Substitutions in a Minibinder Against Caspase-3 and Their Predicted Effects

The target is caspase-3, and the binder is a minibinder of 68 residues.

Target sequence, caspase-3: LENTENGICKTTEEMDWNSSKSEASDPYRYKMDYPCIGTCVVINNKNFHQKTGMGTRNGTDVDAASVANTFKKLGYKVKILNDQTVAQMKKLLLDASKEDHKKNASFVCVMLSHGDEGVIYGTDGCEKFDTLVQCFKGNHCKGLVGKPKLFFIQVSSLWQSTAPGSYRRCVRCWSATVGSWI

Starting binder sequence: MKPKLIIDLPEYKSLIEKLGEKDGILEIDEKNFKKKDRKYILEIINALPEPLRSIAKKFVEKHFGKLE

Structure prediction before any mutation:
Amino acid sequence: LENTENGICKTTEEMDWNSSKSEASDPYRYKMDYPCIGTCVVINNKNFHQKTGMGTRNGTDVDAASVANTFKKLGYKVKILNDQTVAQMKKLLLDASKEDHKKNASFVCVMLSHGDEGVIYGTDGCEKFDTLVQCFKGNHCKGLVGKPKLFFIQVSSLWQSTAPGSYRRCVRCWSATVGSWI
Amino acid sequence: MKPKLIIDLPEYKSLIEKLGEKDGILEIDEKNFKKKDRKYILEIINALPEPLRSIAKKFVEKHFGKLE
Repeated sequence: LENTENGICKTTEEMDWNSSKSEASDPYRYKMDYPCIGTCVVINNKNFHQKTGMGTRNGTDVDAASVANTFKKLGYKVKILNDQTVAQMKKLLLDASKEDHKKNASFVCVMLSHGDEGVIYGTDGCEKFDTLVQCFKGNHCKGLVGKPKLFFIQVSSLWQSTAPGSYRRCVRCWSATVGSWI
Repeated sequence: MKPKLIIDLPEYKSLIEKLGEKDGILEIDEKNFKKKDRKYILEIINALPEPLRSIAKKFVEKHFGKLE
């Protein structure tokens, strides 16, 4: 929902410094030195403005809930953002990149929407993936420099007629198996 | 349905460059997965800490193909 305080962070007393160990000890030691596993942003776009020609993505709410639950169980602070415009997607990702990530080990973003090669739809139009994630690259996001950032993207490109009374079943639309992609 | 996974792992920039990518960013989709050396993809995924490693591996194998 709009409440996002479900993340899990270790206290300072629970942190352990393993960096003095030999490199053969644990290949993950470096990435486990942070008290919080991180933030997971889920963009869940179901309803699209008629001008886009994109149909409703039935079933996406089930997928969003499943993804959110998966990352919550792993300790992520999960934020679900529904039916975002292009401008809203840009703002929420920019804001996420500017959060204080000092105590975070990683960042995850899941994008569930319409899209095509290299682009993803907001409710009102499309935008390039590269543009949306630019704020996380390199020195643009100093708090996540050297930390893993993963973007899981699941887009559909099915068109629906925008004419009244001409509703058609989405031809290559959502199947029940998409909800179990993890 | 077009699944895609983007992994930004700057510490492994040189390994990611062997896959033809730039800036320490590995992008995997259905088209490019078959063209990339799976050994290097697996090496990058194995560099991820748990639980991200398991999730990334499951996502890749479910949607694109086995890594081993």

No binding has been measured for any design here; the structures and the outcomes alike are computed.

1. The first design carries Leu48→Glu + Glu50→Arg, and the pair is predicted to be strongly damaging, so the starting sequence remains the best design so far. Leu48 lies in the loop before the binder's third helix and rests against the target's Leu150; Glu48 still touches that residue. Glu50, at the start of the helix, only grazes the target's Met32, whereas Arg50 forms a salt bridge with Asp26. A plausible reading is that a charged side chain suits the nonpolar Leu150 poorly, but the two substitutions are not separated here.

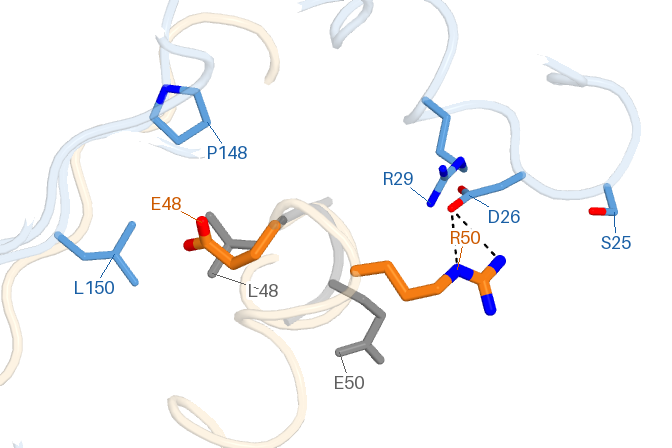
Close-up of Leu48→Glu and Glu50→Arg with the target's Ser25, Asp26, Arg29, Pro148 and Leu150; old side chains are gray, new ones orange and target residues blue. Only one of the repeated predictions is pictured each time, with dashes for its possible hydrogen bonds; only those that persist from model to model count as bonds in the text.

2. Leu52→Lys + Arg53→Glu, two neighbouring changes in the third helix, are tested next on the starting sequence. Predicted affinity decreases sharply, and the pair is not kept. Leu52 sits against the target's Pro148 and Leu150, while Arg53 has no lasting contact with the target. The model gives no dependable placement for the variant, so its new contacts cannot be read. Putting a charge where leucine met two nonpolar residues may contribute, although the share of each substitution remains unknown.

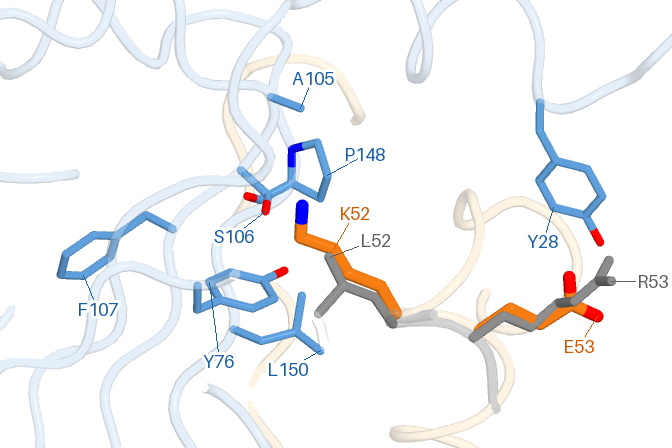
Close-up of Leu52→Lys and Arg53→Glu, with the variant laid onto the earlier design's pose, and the target's Tyr28, Tyr76, Ala105, Ser106, Phe107, Pro148 and Leu150.

3. The third design combines Lys31→Arg + Ile55→Val. The pair is predicted to be tolerated, with affinity essentially unchanged, and the starting sequence stays in place. Lys31, in a loop, brushes the target's Glu117; Arg31 makes a salt bridge with it. On the third helix, Ile55 touches Phe71, Leu74 and Phe152, and Val55 keeps both phenylalanines but exchanges Leu74 for Ile182. Since valine is also nonpolar and only slightly smaller, a modest effect at position 55 would be unsurprising.

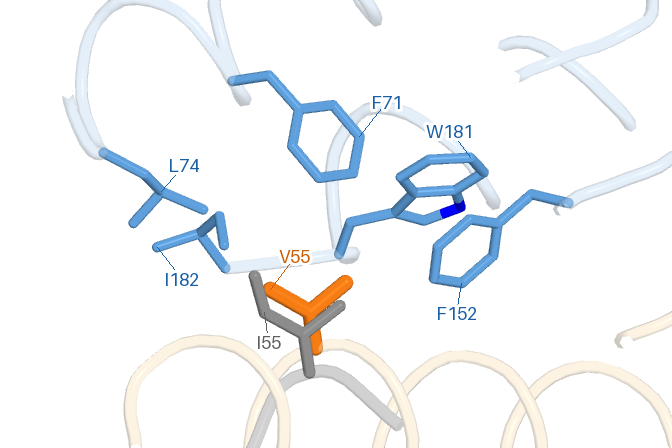
Close-up of Ile55→Val with the target's Phe71, Leu74, Phe152, Trp181 and Ile182.

4. Leu52→Tyr returns to the helix position facing the target's Pro148 and Leu150, this time as a single substitution. It is predicted to be severely damaging and is set aside. Once more the model yields no trustworthy pose, so there are no new contacts to compare with the old ones. Tyrosine is larger than leucine and carries a polar hydroxyl; the likeliest inference is that this site has little tolerance for departures from leucine's size and nonpolar character.

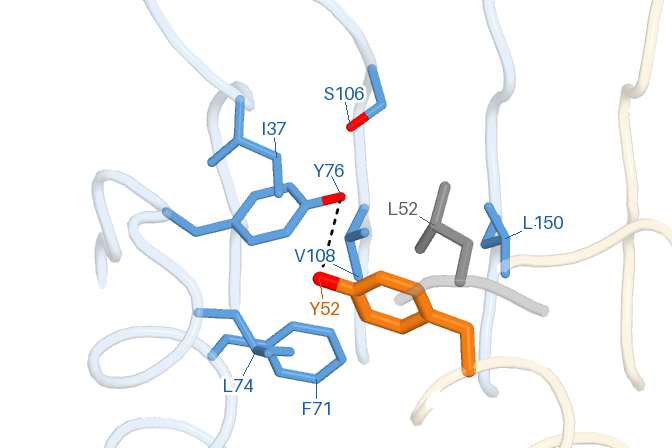
Close-up of Leu52→Tyr with the target's Ile37, Phe71, Leu74, Tyr76, Ser106, Val108 and Leu150.

5. With Phe59→Leu, further along the same helix, the modelled interface deteriorates greatly, and the starting sequence is retained. Phe59 lies against the target's Phe152 and Trp181, and Leu59 still reaches both. Elsewhere, Asp8 gains a salt bridge with Lys149, but Ile25 loses Lys137, Leu48 loses Leu150 and Ile55 loses Phe152. Leucine is smaller and has no aromatic ring, which probably makes it a weaker partner for two aromatic residues even though the same neighbours are touched.

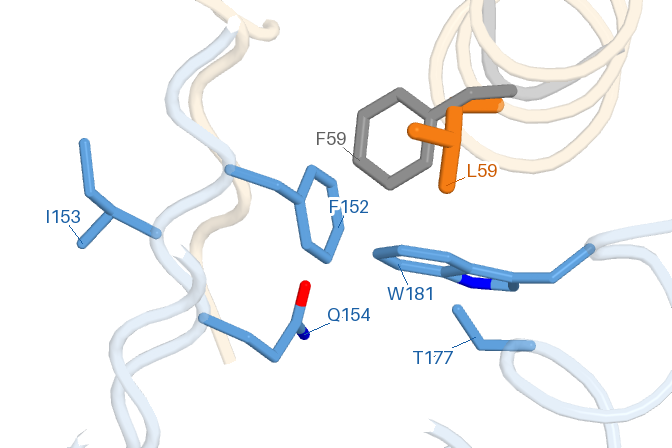
Close-up of Phe59→Leu with the target's Phe152, Ile153, Gln154, Thr177 and Trp181.

6. Arg53→Tyr, also in the third helix, is predicted to be advantageous, and it is carried forward as the best design so far. Neither Arg53 nor Tyr53 holds a lasting contact with the target, so the benefit cannot be traced to the substituted side chain. The accompanying changes lie elsewhere: Asp8 forms a salt bridge with the target's Lys149, and Glu11 comes to rest against Tyr28. Whether these account for the improvement is unclear.

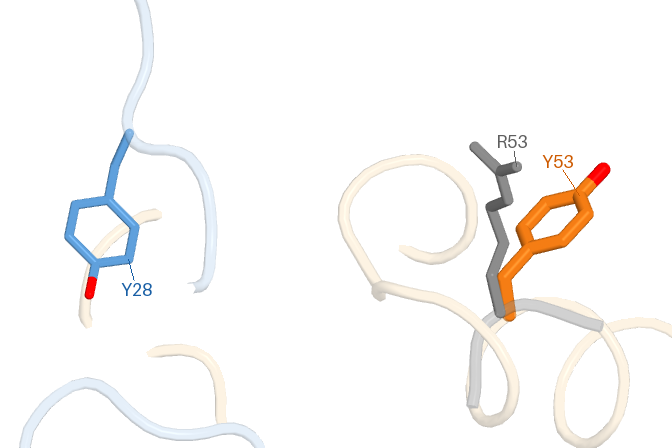
Close-up of Arg53→Tyr with the target's Tyr28.

7. Two substitutions are added to that sequence: Tyr12→His + His63→Asn. Predicted affinity increases again, and both become part of the best design so far. In its loop, Tyr12 touches the target's Tyr28 and Tyr30 and its side chain hydrogen-bonds to the backbone of Tyr28; His12 keeps both tyrosines and hydrogen-bonds to Tyr30 instead. In the third helix, His63 grazes Gln154, and Asn63 grazes Gln154, Thr177 and Trp181. An earlier hydrogen bond between Glu11 and Tyr30 disappears. Histidine, being both aromatic and polar, plausibly suits the tyrosine pair, but the gain cannot be assigned to either substitution alone.

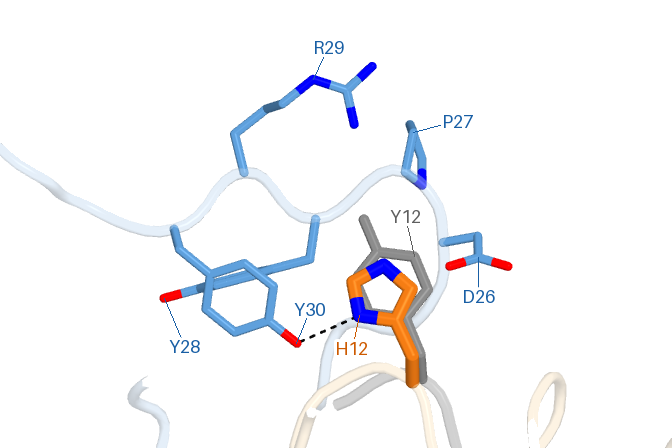
Close-up of Tyr12→His with the target's Asp26, Pro27, Tyr28, Arg29 and Tyr30.

8. Glu11→Ala + Pro51→Arg is predicted to be damaging, plainly though not extremely, and the best design so far is unchanged. Glu11 touches the target's Tyr28 and Tyr30, and its backbone hydrogen-bonds to Tyr30; Ala11 retains no lasting contact. Pro51, in the third helix, rests on Ile37 and Leu74, while Arg51 keeps Leu74 but trades Ile37 for Trp17. The hydrogen bond from His12 to Tyr30 is also lost. Alanine's much smaller side chain may explain part of the decline, yet the pair leaves the blame undivided.

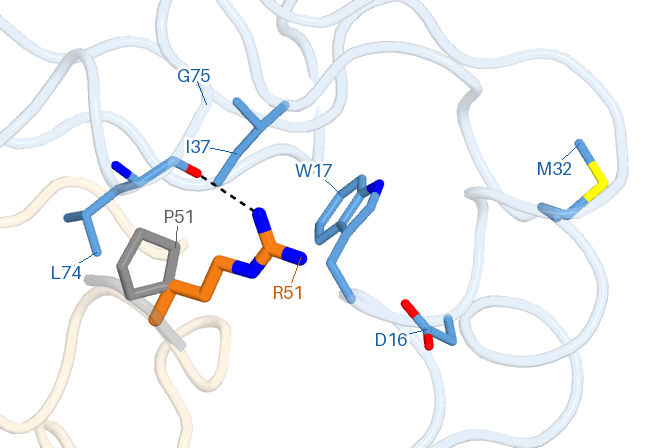
Close-up of Pro51→Arg with the target's Asp16, Trp17, Met32, Ile37, Leu74 and Gly75.

9. Leu5→Trp alters the binder's first strand, and predicted affinity falls heavily; the design is dropped. Leu5 contacts the target's Phe152, and Trp5 contacts both Phe152 and Leu150. Asn46 and Ala47 gain hydrogen bonds to Arg29 and Tyr30 respectively, but Pro10 leaves Gly146, and Glu11 loses both its contact and its backbone hydrogen bond with Tyr30. Tryptophan's much greater bulk may be difficult to accommodate here, so that the added local contact does not repay its cost.

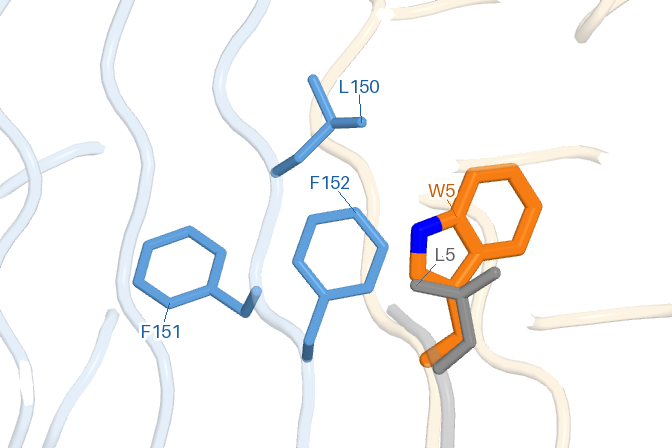
Close-up of Leu5→Trp with the target's Leu150, Phe151 and Phe152.

10. In the next design, Pro51→Val, the modelled interface improves, and the substitution is carried forward. Pro51 touches the target's Ile37 and Leu74; Val51 keeps only Ile37. Nearby, Leu52 exchanges Pro148 for Tyr76, and Ile55 gives up Leu74 and Phe152. Valine does preserve a small nonpolar side chain beside Ile37, but the contacts as a whole show more loss than gain and do not explain the improvement.

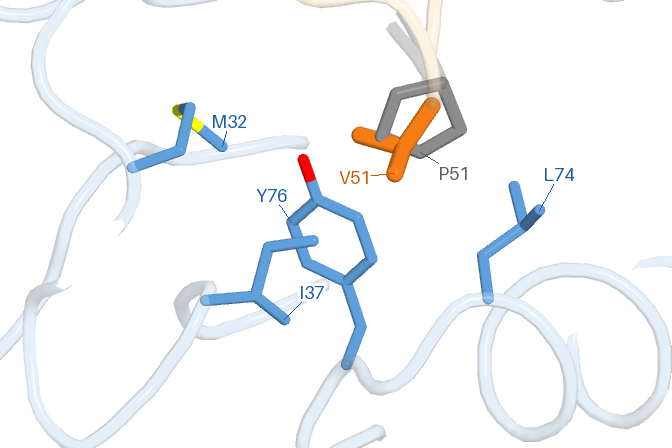
Close-up of Pro51→Val with the target's Met32, Ile37, Leu74 and Tyr76.

11. Lys2→Phe, near the start of the first strand, is predicted to be highly damaging and goes no further. Lys2 pairs backbone to backbone with the target's Val155, and Phe2 preserves that hydrogen bond while adding contacts with Asp116, Glu117 and Ser157. At the other end of the interface, Leu9 loses Tyr30 and Glu11 loses Tyr28. The substitution removes a positive charge near two acidic residues, a possible cost, although the contacts alone do not settle the matter.

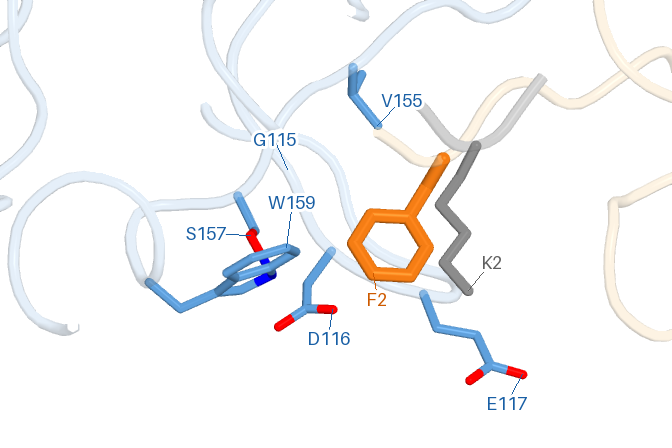
Close-up of Lys2→Phe with the target's Gly115, Asp116, Glu117, Val155, Ser157 and Trp159.

12. A charge reversal in the third helix, Lys58→Glu, brings a large predicted loss of affinity, and lysine is retained. Lys58 lies against the target's Trp181. Glu58 keeps that residue, adds Thr177, and hydrogen-bonds to Ser180 and Trp181, so the local contacts look richer. Away from the site, Glu11 and His12 both lose their hydrogen bonds to Tyr30. The change from positive to negative charge may be what costs the design, but no contact shows this directly.

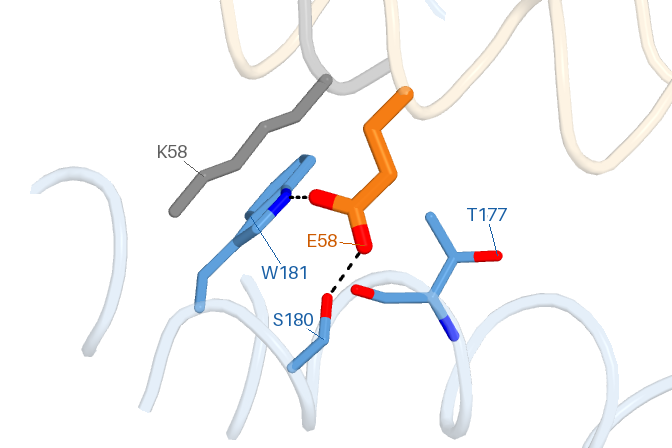
Close-up of Lys58→Glu with the target's Thr177, Ser180 and Trp181.

13. Lys62→Gly, one helical turn further on, is predicted to be damaging to a plain degree, and the best design so far stands. Lys62 touches the target's Ser180 and Trp181; Gly62 merely grazes Ser180. Met1 gains Cys173, while Pro10 loses Lys147, Glu11 loses Tyr28 and His12 loses its hydrogen bond to Tyr30. Glycine removes both the long side chain and its positive charge, and the loss of one or both is the simplest inference.

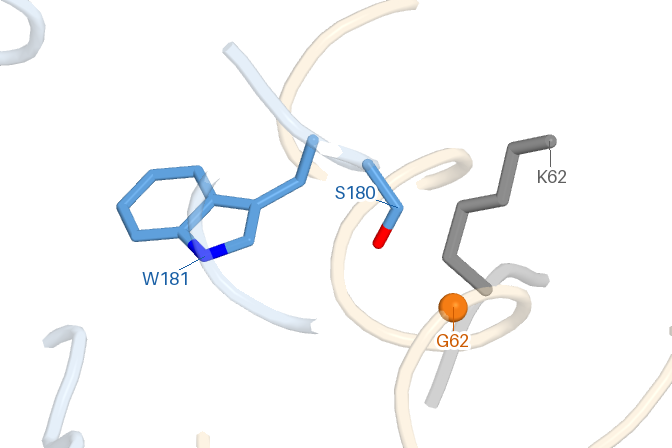
Close-up of Lys62→Gly with the target's Ser180 and Trp181.

14. For Ala56→Met, on the same helix, the prediction is strongly unfavourable, and alanine stays. Ala56 only skims the target's Leu150 and Phe152, whereas Met56 makes full contact with both. Ile6 gains Phe129 and Ile55 gains Leu74, but Lys4 loses Phe129 and Pro10 loses Gly146 and Lys147. Methionine is far larger than alanine, so the probable difficulty is a lack of room, despite the nonpolar match.

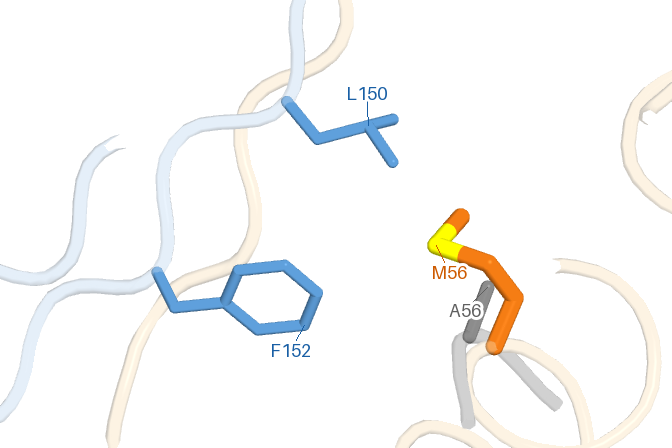
Close-up of Ala56→Met with the target's Leu150 and Phe152.

15. Lys35→Arg + Lys58→Glu is predicted to be severely damaging, and neither substitution is adopted. Position 35, in a loop, has no lasting contact with the target before or after. Lys58 touches Trp181, while Glu58 now only skims Ile182. Met1 also loses Val155, and His12 its hydrogen bond to Tyr30. The result agrees with that of Lys58→Glu alone: the charge reversal is again a likely burden, and Lys35→Arg does not offset it.

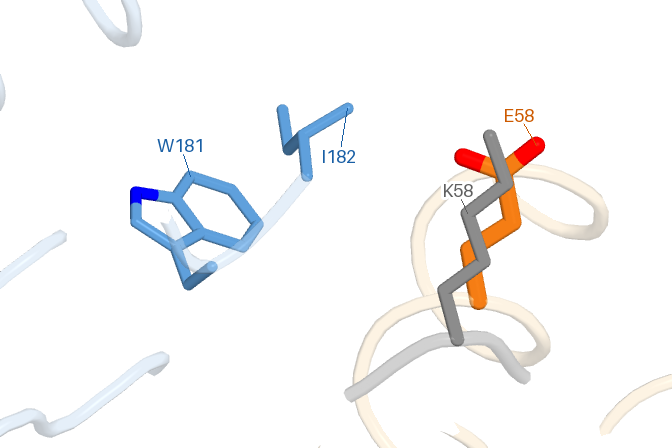
Close-up of Lys58→Glu with the target's Trp181 and Ile182.

16. Lys2→Arg keeps the positive charge on the first strand, yet predicted affinity decreases greatly, and the design is rejected. Arg2 retains the backbone pairing with the target's Val155 and adds a salt bridge with Asp116. Ile55 gains Thr70, Leu74 and Phe152, while Glu11 loses Tyr28 and its backbone hydrogen bond to Tyr30, and His12 loses its own bond to Tyr30. Loss of charge therefore cannot be the general explanation at position 2, and the contacts leave this result unexplained.

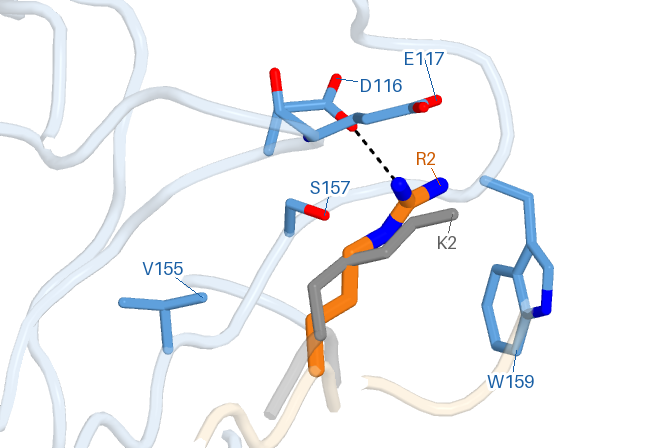
Close-up of Lys2→Arg with the target's Asp116, Glu117, Val155, Ser157 and Trp159.

17. Lys62→Leu is predicted to be strongly damaging, and lysine remains. Leu62 touches the same target residues as Lys62, Ser180 and Trp181. Ile55 gains Phe152, but Glu11 loses Tyr28 and its backbone hydrogen bond to Tyr30, and His12 loses Tyr28. Because the local contacts survive, they cannot be all that lysine provides; its positive charge, absent from both leucine and glycine, is a reasonable candidate.

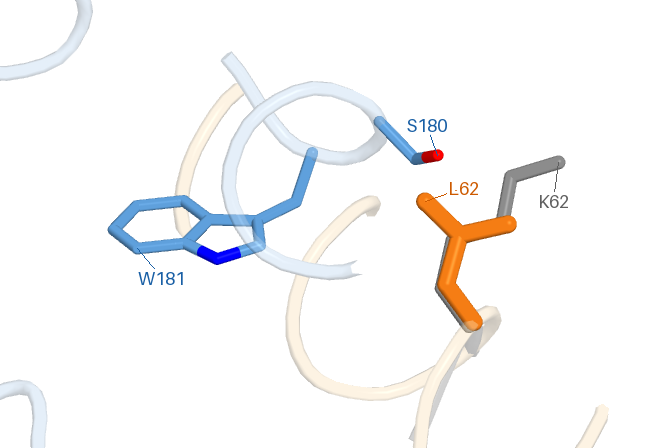
Close-up of Lys62→Leu with the target's Ser180 and Trp181.

The best design overall is the one reached with Pro51→Val, which also carries Arg53→Tyr, Tyr12→His and His63→Asn. Its predicted affinity is far above that of the starting sequence.

Final binder sequence: MKPKLIIDLPEHKSLIEKLGEKDGILEIDEKNFKKKDRKYILEIINALPEVLYSIAKKFVEKNFGKLE

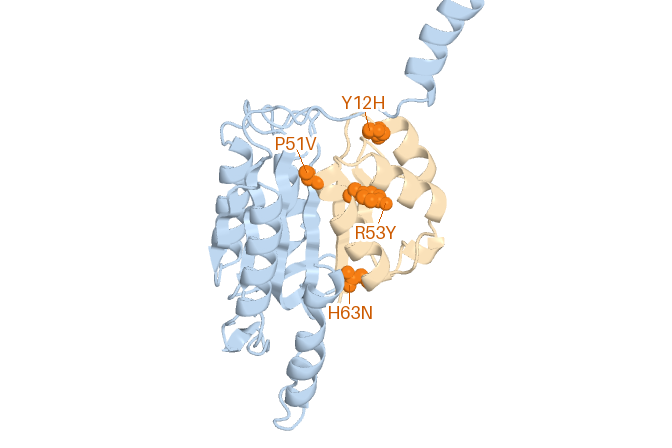
The whole final complex, with the target in pale blue, the binder in pale orange and the side chains that differ from the start as orange spheres.

What the predictions favor against caspase-3 is a strand and a helix working together. The binder's first strand pairs its backbone with the target strand from Lys149 to Val155, through positions 2, 4, 6 and 8. Lysine is favored at position 2 over phenylalanine and arginine, for reasons the contacts do not reveal, and leucine is favored over tryptophan at position 5.

The third helix covers a largely nonpolar surface. Leucine at 52 and phenylalanine at 59 appear important, alanine at 56 should stay small, and position 55 seems to accept either isoleucine or valine, though valine was tried only alongside another change. Valine is preferred to proline at 51. Lysine is favored at 58 and 62, near Trp181; glutamate at 58, and glycine or leucine at 62, are best avoided.

Around Tyr28 and Tyr30, histidine at 12 and glutamate at 11 belong to the favored design, but their individual value is unproven because each was tested only in a pair. The same doubt applies to asparagine at 63 and to keeping leucine at 48. Tyrosine at 53 helps without an evident contact. More broadly, added contacts or salt bridges did not reliably bring a predicted gain, so a new side chain should be judged by its size and charge as well as by what it touches.